The target is Lmo2814, a protein from Bacilli, and the sequence considered here may represent a single domain of it. The binding site is largely helical and includes the C-terminal end of this chain.

Target sequence: MARLSQEIILNMAEKIIYEKGMEKTTLYDIASNLNVTHAALYKHYRNKEDLFQKLALRWLEETSREIFAWTQDAGQTPDDALHDWLWLLADTKKKRYKTDRKMFLLYTDYIEQNEELVKNHVAHLAQKAEEVSGRTNQGNAIITAFTYFHNPYFASRWEQAGYVDLFEDVWQIVK

Starting minibinder, 75 residues: SSDREKARKFRRKQLELLKQTLETLLDKLDSKYADVMAAGPGSPAAQAELAKNAGNRKKVSAALALLLQQLKEVN

Co-folded model of the target and the binder:
Amino acid sequence: MARLSQEIILNMAEKIIYEKGMEKTTLYDIASNLNVTHAALYKHYRNKEDLFQKLALRWLEETSREIFAWTQDAGQTPDDALHDWLWLLADTKKKRYKTDRKMFLLYTDYIEQNEELVKNHVAHLAQKAEEVSGRTNQGNAIITAFTYFHNPYFASRWEQAGYVDLFEDVWQIVK
Amino acid sequence: SSDREKARKFRRKQLELLKQTLETLLDKLDSKYADVMAAGPGSPAAQAELAKNAGNRKKVSAALALLLQQLKEVN
């Protein structure tokens, strides 16, 4: 019998959420599909909300890993580095929306209703923007200026014509 | 219903974030205008920058006016 772990539980939860959404998914569903007791799940998670928050955080970390690991090329100016990093931020979210749309919308709908998760994610983006650019105390303004490109509320619009032109127009103002 | 009220509140929050975006862009355009004026606006390069700034301001201001109308309708 395979050892029960948080990773095994989260993977099963994600599978069930794909099929019936977060609202209709229960700890009972997860336990039943893993052939374990409710008590076994409660050793890992306090309740359904605890599990979903950890699952959403895992997804957010996975989808943001490249954005936070990014470093500029040697000799790149701070402005060019910031431009390329902002493009990476925008393009990464658009590609995720395009290639894994159902899970992107399921996770971002959950995350966008959780003010603390959103605040923490935006704060990390702002910090990275300052690190890349050297623009001390300007990270929040930079991330705010590019809200259209990283806020999933606007994701359905990212495939419209003029996306790149709009990005560069905003960049020319921020530069 | 409760679902419709949550959707309305969420939409308003997203429109308010976009309003902050447009205001941030206007603040940056103000800063750039001031920089050109302080450095001396007379050169062809400075005049080109002022024209670009004015065009961008027109676009952002128009977007903000439309957004403010949308926010009134959500209320």

The site runs from the target's aromatic Y153 and F154, across A141, T144, A145 and T147, to the aliphatic I173 and V174. The binder covers it mainly with its first helix. Each candidate carries two binder mutations and is compared with the reference, the best design up to that point. All structures and effects are computed, and none has been confirmed by experiment.

Mutating L to W at position 18 and K to D at position 28 is predicted to destabilize the complex severely. In the reference, L18 rests against target F154, and K28 lies along target I173 and V174. The candidate cannot be placed reliably, so crowding by the indole and poor packing by the short aspartate are only possible explanations.

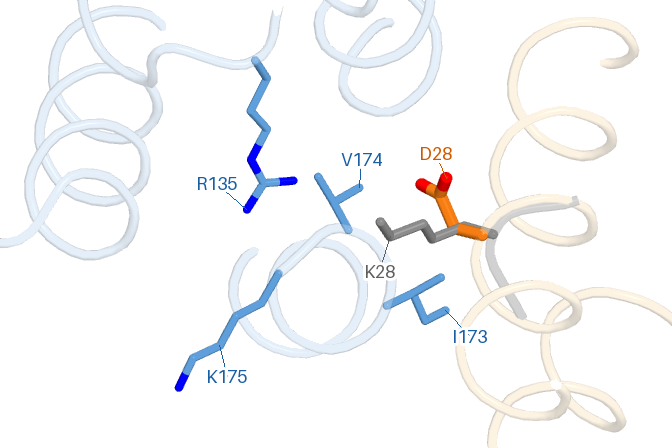
K to D at position 28, overlaid on the reference pose near target R135, I173 and V174, with the old side chain gray, the new one orange and target residues blue. Dashes in these pictures mark polar contacts in a single prediction; the description keeps to bonds found in a majority of the models.

R to W at position 11 with K to Q at position 32 also gives a large predicted loss. Binder R11 only grazes target Y153, whereas K32 hydrogen bonds to the target backbone at Q172 and I173. Those bonds may be missed, but no dependable pose emerges to show it.

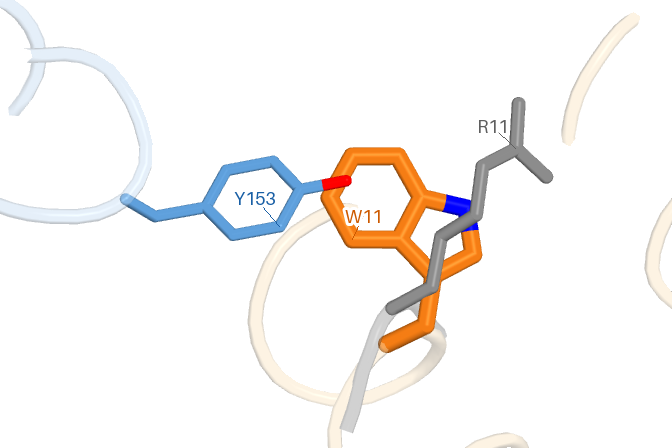
R to W at position 11, overlaid on the reference pose beside target Y153.

With K to R at position 13 and Q to M at position 14, the modelled interface deteriorates. Position 13 trades a salt bridge to target E115 for a hydrogen bond to the backbone of E112. Methionine keeps the packing against target Y153 but lacks the amide that bonded to N151. The loss of these two original polar interactions plausibly accounts for the result.

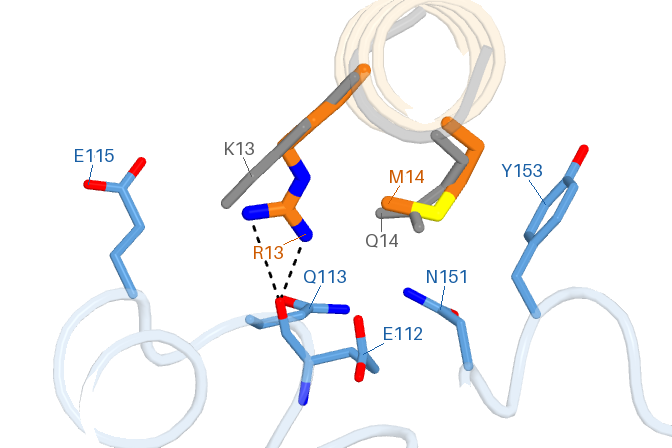
K to R at position 13 and Q to M at position 14, with target E112, E115, N151 and Y153.

Changing L to Y at position 18 and K to L at position 32 is predicted to diminish binding. Tyrosine reaches target Y148 as well as F154, but leucine cannot replace the lysine's hydrogen bonds and merely brushes target I173. Elsewhere, binder T21 gains packing against target T147, while binder F10 leaves target Y153. The added contacts apparently fail to offset those lost.

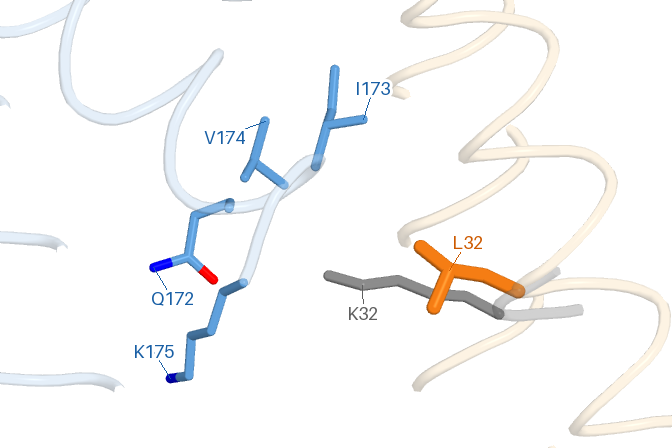
K to L at position 32, with target Q172, I173, V174 and K175.

Q to M at position 20 and V to L at position 60 produce a predicted loss. Both positions remain peripheral, the former near target T144 and the latter, on the second helix, near target I173. Binder L25 even gains contact with target A145, so the contacts leave this outcome unexplained.

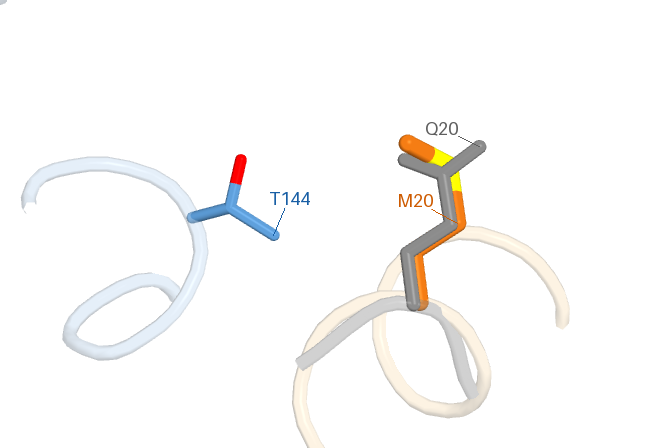
Q to M at position 20, beside target T144.

After mutation of F to N at position 10 and R to V at position 11, the modelled interface deteriorates sharply. The reference phenylalanine lies against target E112, Q113 and Y153, while the candidate has no trustworthy placement. Asparagine and valine are both relatively poor helix formers, which may unsettle this part of the first helix.

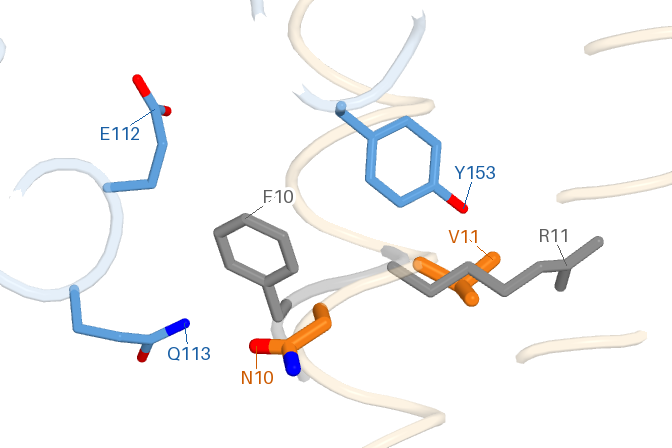
F to N at position 10 and R to V at position 11, overlaid on the reference pose near target E112, Q113 and Y153.

F to R at position 10 together with K to E at position 52 is predicted to stabilize the complex greatly. Of the phenylalanine's partners, arginine retains only target Y153. Binder K13 leaves target E115 to lie against Y153, and binder Q14 exchanges its bond to target N151 for one to the Y153 backbone, also reaching F154. Binder T21 loses its hydrogen bond to target T147. Position 52, on the second helix, stays at the fringe of target Q172. The gain may reflect this regrouping around the aromatic pair or the binder's reduced positive charge, and neither mutation can be credited alone. Both are carried into the new reference.

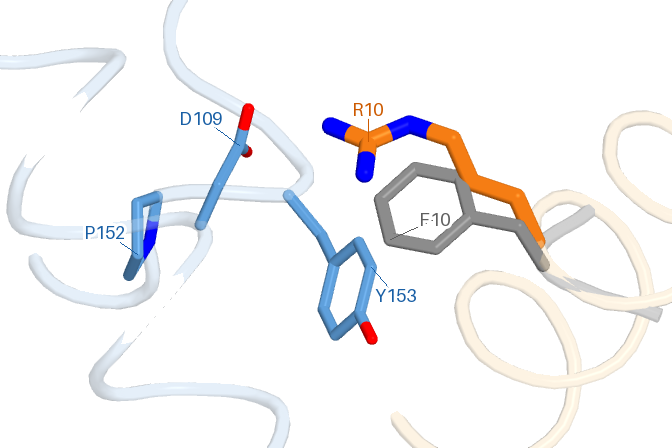
F to R at position 10, with the earlier binder overlaid on the new pose near target D109, P152 and Y153.

Q to M at position 14 with L to E at position 18 leaves predicted binding essentially unchanged. Methionine still covers target Y153 and F154 but gives up the backbone hydrogen bond. Glutamate maintains contact with target F154 and adds a salt bridge to R157, which may compensate. Neither mutation is retained.

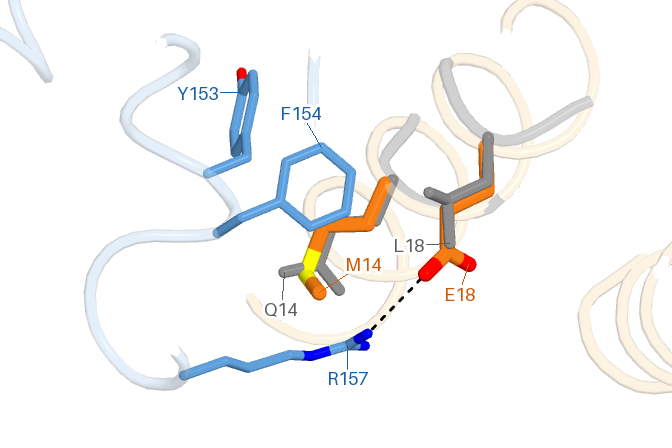
Q to M at position 14 and L to E at position 18, with target Y153, F154 and R157.

The modelled interface holds steady with T to I at position 21 and K to I at position 28. Binder I21 meets target A145, T147 and Y148 but lacks the hydroxyl that bonded to the T144 backbone. Binder I28 preserves packing against target I173 and V174 while removing a positive charge near R135, and binder K32 loses its bond to target Q172. Gains and losses may cancel, and the reference stands.

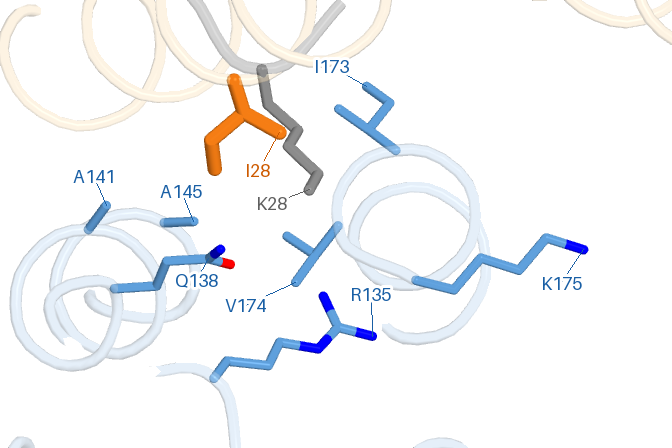
K to I at position 28, with target R135, I173 and V174.

A large predicted loss follows L to V at position 29 and N to F at position 56. The original residues converge on target I173 from the two binder helices. Valine may fall short of it and phenylalanine may crowd it, although the candidate's position is too uncertain to tell.

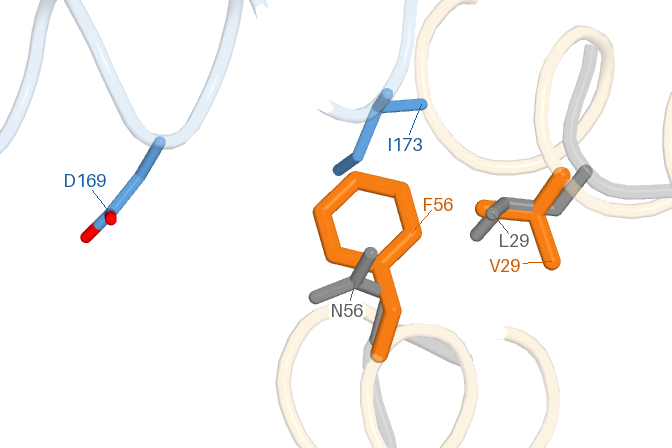
L to V at position 29 and N to F at position 56, overlaid on the reference pose near target D169 and I173.

Mutating Q to R at position 14 and L to K at position 18 is predicted to diminish binding greatly. The binder adopts a different pose, in which neither position holds a steady contact with the target, whereas both previously met F154. Two added positive charges are probably ill suited to an aromatic patch bordered by target R157.

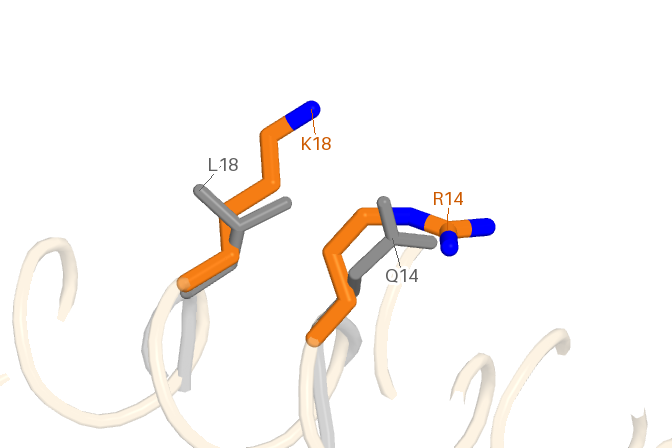
Q to R at position 14 and L to K at position 18, with the earlier binder overlaid on the new pose.

L to F at position 17 and T to Y at position 21 are predicted to destabilize the complex severely. In the reference, L17 fits against target T147, Y153 and F154, and T21 sits over target T144 and A145. No reliable arrangement is found for the candidate, perhaps because this central stretch lacks room for two aromatic rings.

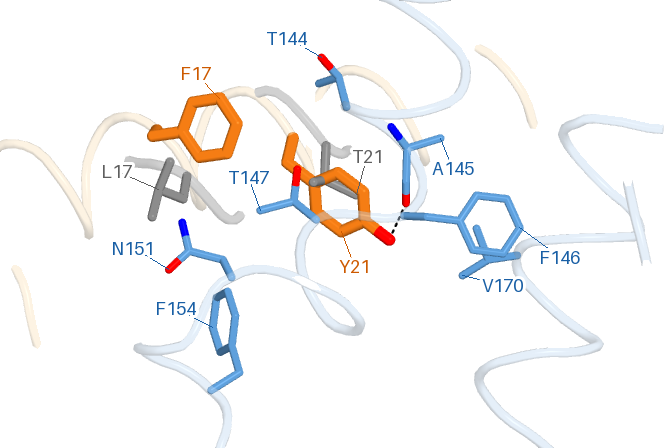
L to F at position 17 and T to Y at position 21, with target T144, A145, T147 and F154.

With T to K at position 24 and N to R at position 56, the modelled interface deteriorates drastically. The compact threonine had rested on target A141 and T144, and the asparagine on target I173. Long cationic side chains may be hard to accommodate at both places at once, but the pose is too doubtful to confirm this.

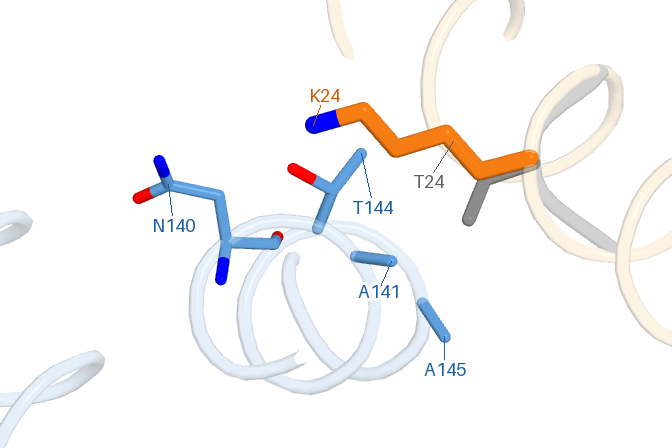
T to K at position 24, overlaid on the reference pose near target A141, T144 and A145.

R to F at position 10 combined with K to I at position 28 is predicted to boost binding. The restored phenylalanine keeps contact with target Y153. Isoleucine offers target I173 and V174 a nonpolar partner and presumably relieves repulsion from R135, while one backbone bond from binder K32 shifts from target Q172 to V174. The same isoleucine gave no net gain alongside I21, so its own contribution remains uncertain. This candidate becomes the reference.

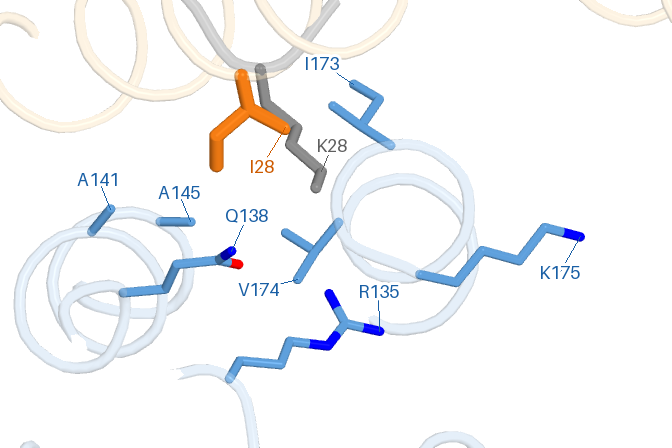
K to I at position 28, among target R135, A141, I173 and V174.

F to I at position 10 with L to F at position 18 yields a predicted loss. Isoleucine still touches target Y153, the new ring spans target Y148, F154 and R157, and binder Q14 gains a hydrogen bond to that arginine. These contacts do not explain the loss, though it echoes the other candidates with an aromatic residue at position 18.

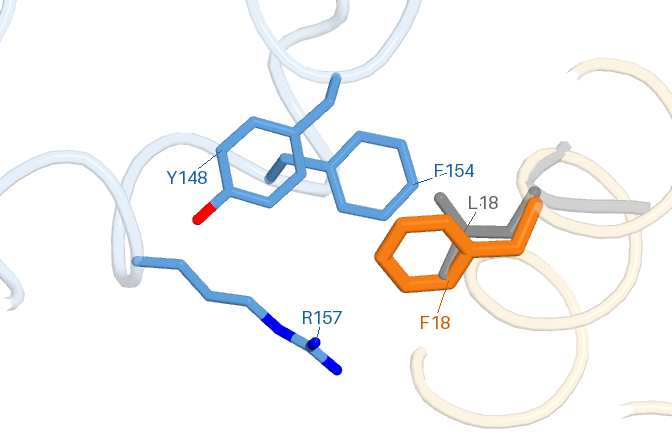
L to F at position 18, with target Y148, F154 and R157.

Changing L to M at position 18 and N to E at position 56 makes little difference to predicted stability. The flexible methionine reaches target Y148 while holding F154, and glutamate preserves the contact with target I173. Binder K32 loses its bond to target V174. The pair appears tolerated but is not carried forward.

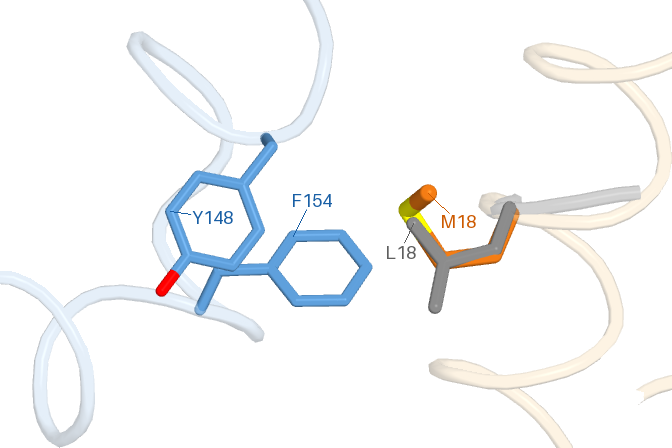
L to M at position 18, with target Y148 and F154.

K to L at position 13 and E to D at position 52 bring neither a predicted gain nor a loss. Leucine lies against target Y153 as lysine did, suggesting that this contact needs no charge, and the shorter aspartate has no steady target partner. Binder Q14 loses its packing against target Y153, and binder K32 loses its bond to target I173 and approaches R135. The reference is kept.

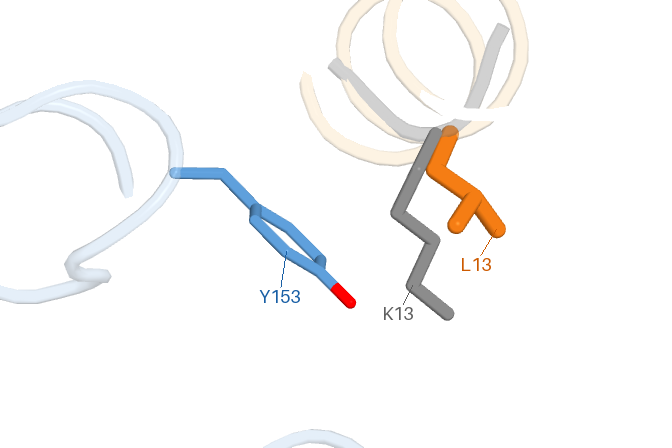
K to L at position 13, beside target Y153.

With F to R at position 10 and N to K at position 56, predicted binding stays about level. Arginine both lies against target Y153 and bonds to its backbone, while lysine exchanges packing against target I173 for a hydrogen bond to the Q172 backbone. The two arrangements seem comparable, and the mutations are not adopted.

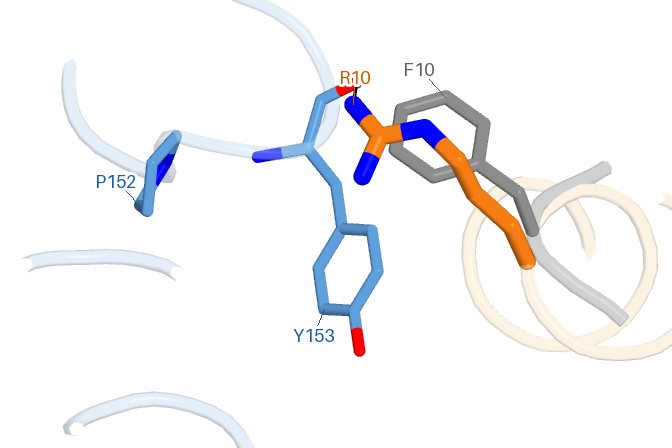
F to R at position 10, with target P152 and Y153.

The best design overall differs from the start by K to I at position 28 and K to E at position 52. It shows a large predicted gain over the start, and its interface is modelled with confidence.

Final sequence: SSDREKARKFRRKQLELLKQTLETLLDILDSKYADVMAAGPGSPAAQAELAENAGNRKKVSAALALLLQQLKEVN

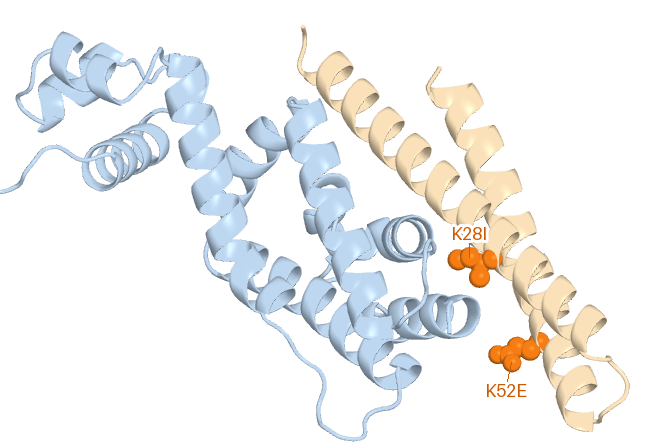
The final complex, with the target pale blue, the binder pale orange and the side chains that differ from the start as orange spheres.

Because the mutations come in pairs, preferences at single positions are inferences. Around target Y153 and F154, the predictions favor a binder with phenylalanine or arginine at position 10, a hydrogen-bonding glutamine at 14 and leucines at 17 and 18, with methionine or glutamate also tolerated at 18. Over the target's central helix they favor compact threonines at 21 and 24. Around target I173 and V174 they favor aliphatic residues at 25, 28 and 29, with a lysine at 32 bonding to the target backbone. On the second helix, an acidic residue is favored at 52, and 56 accepts asparagine, glutamate or lysine. The predictions argue against aromatic rings at 17, 18, 21 or 56, paired positive charges at 14 and 18 or at 24 and 56, and replacement of binder R11 or K32.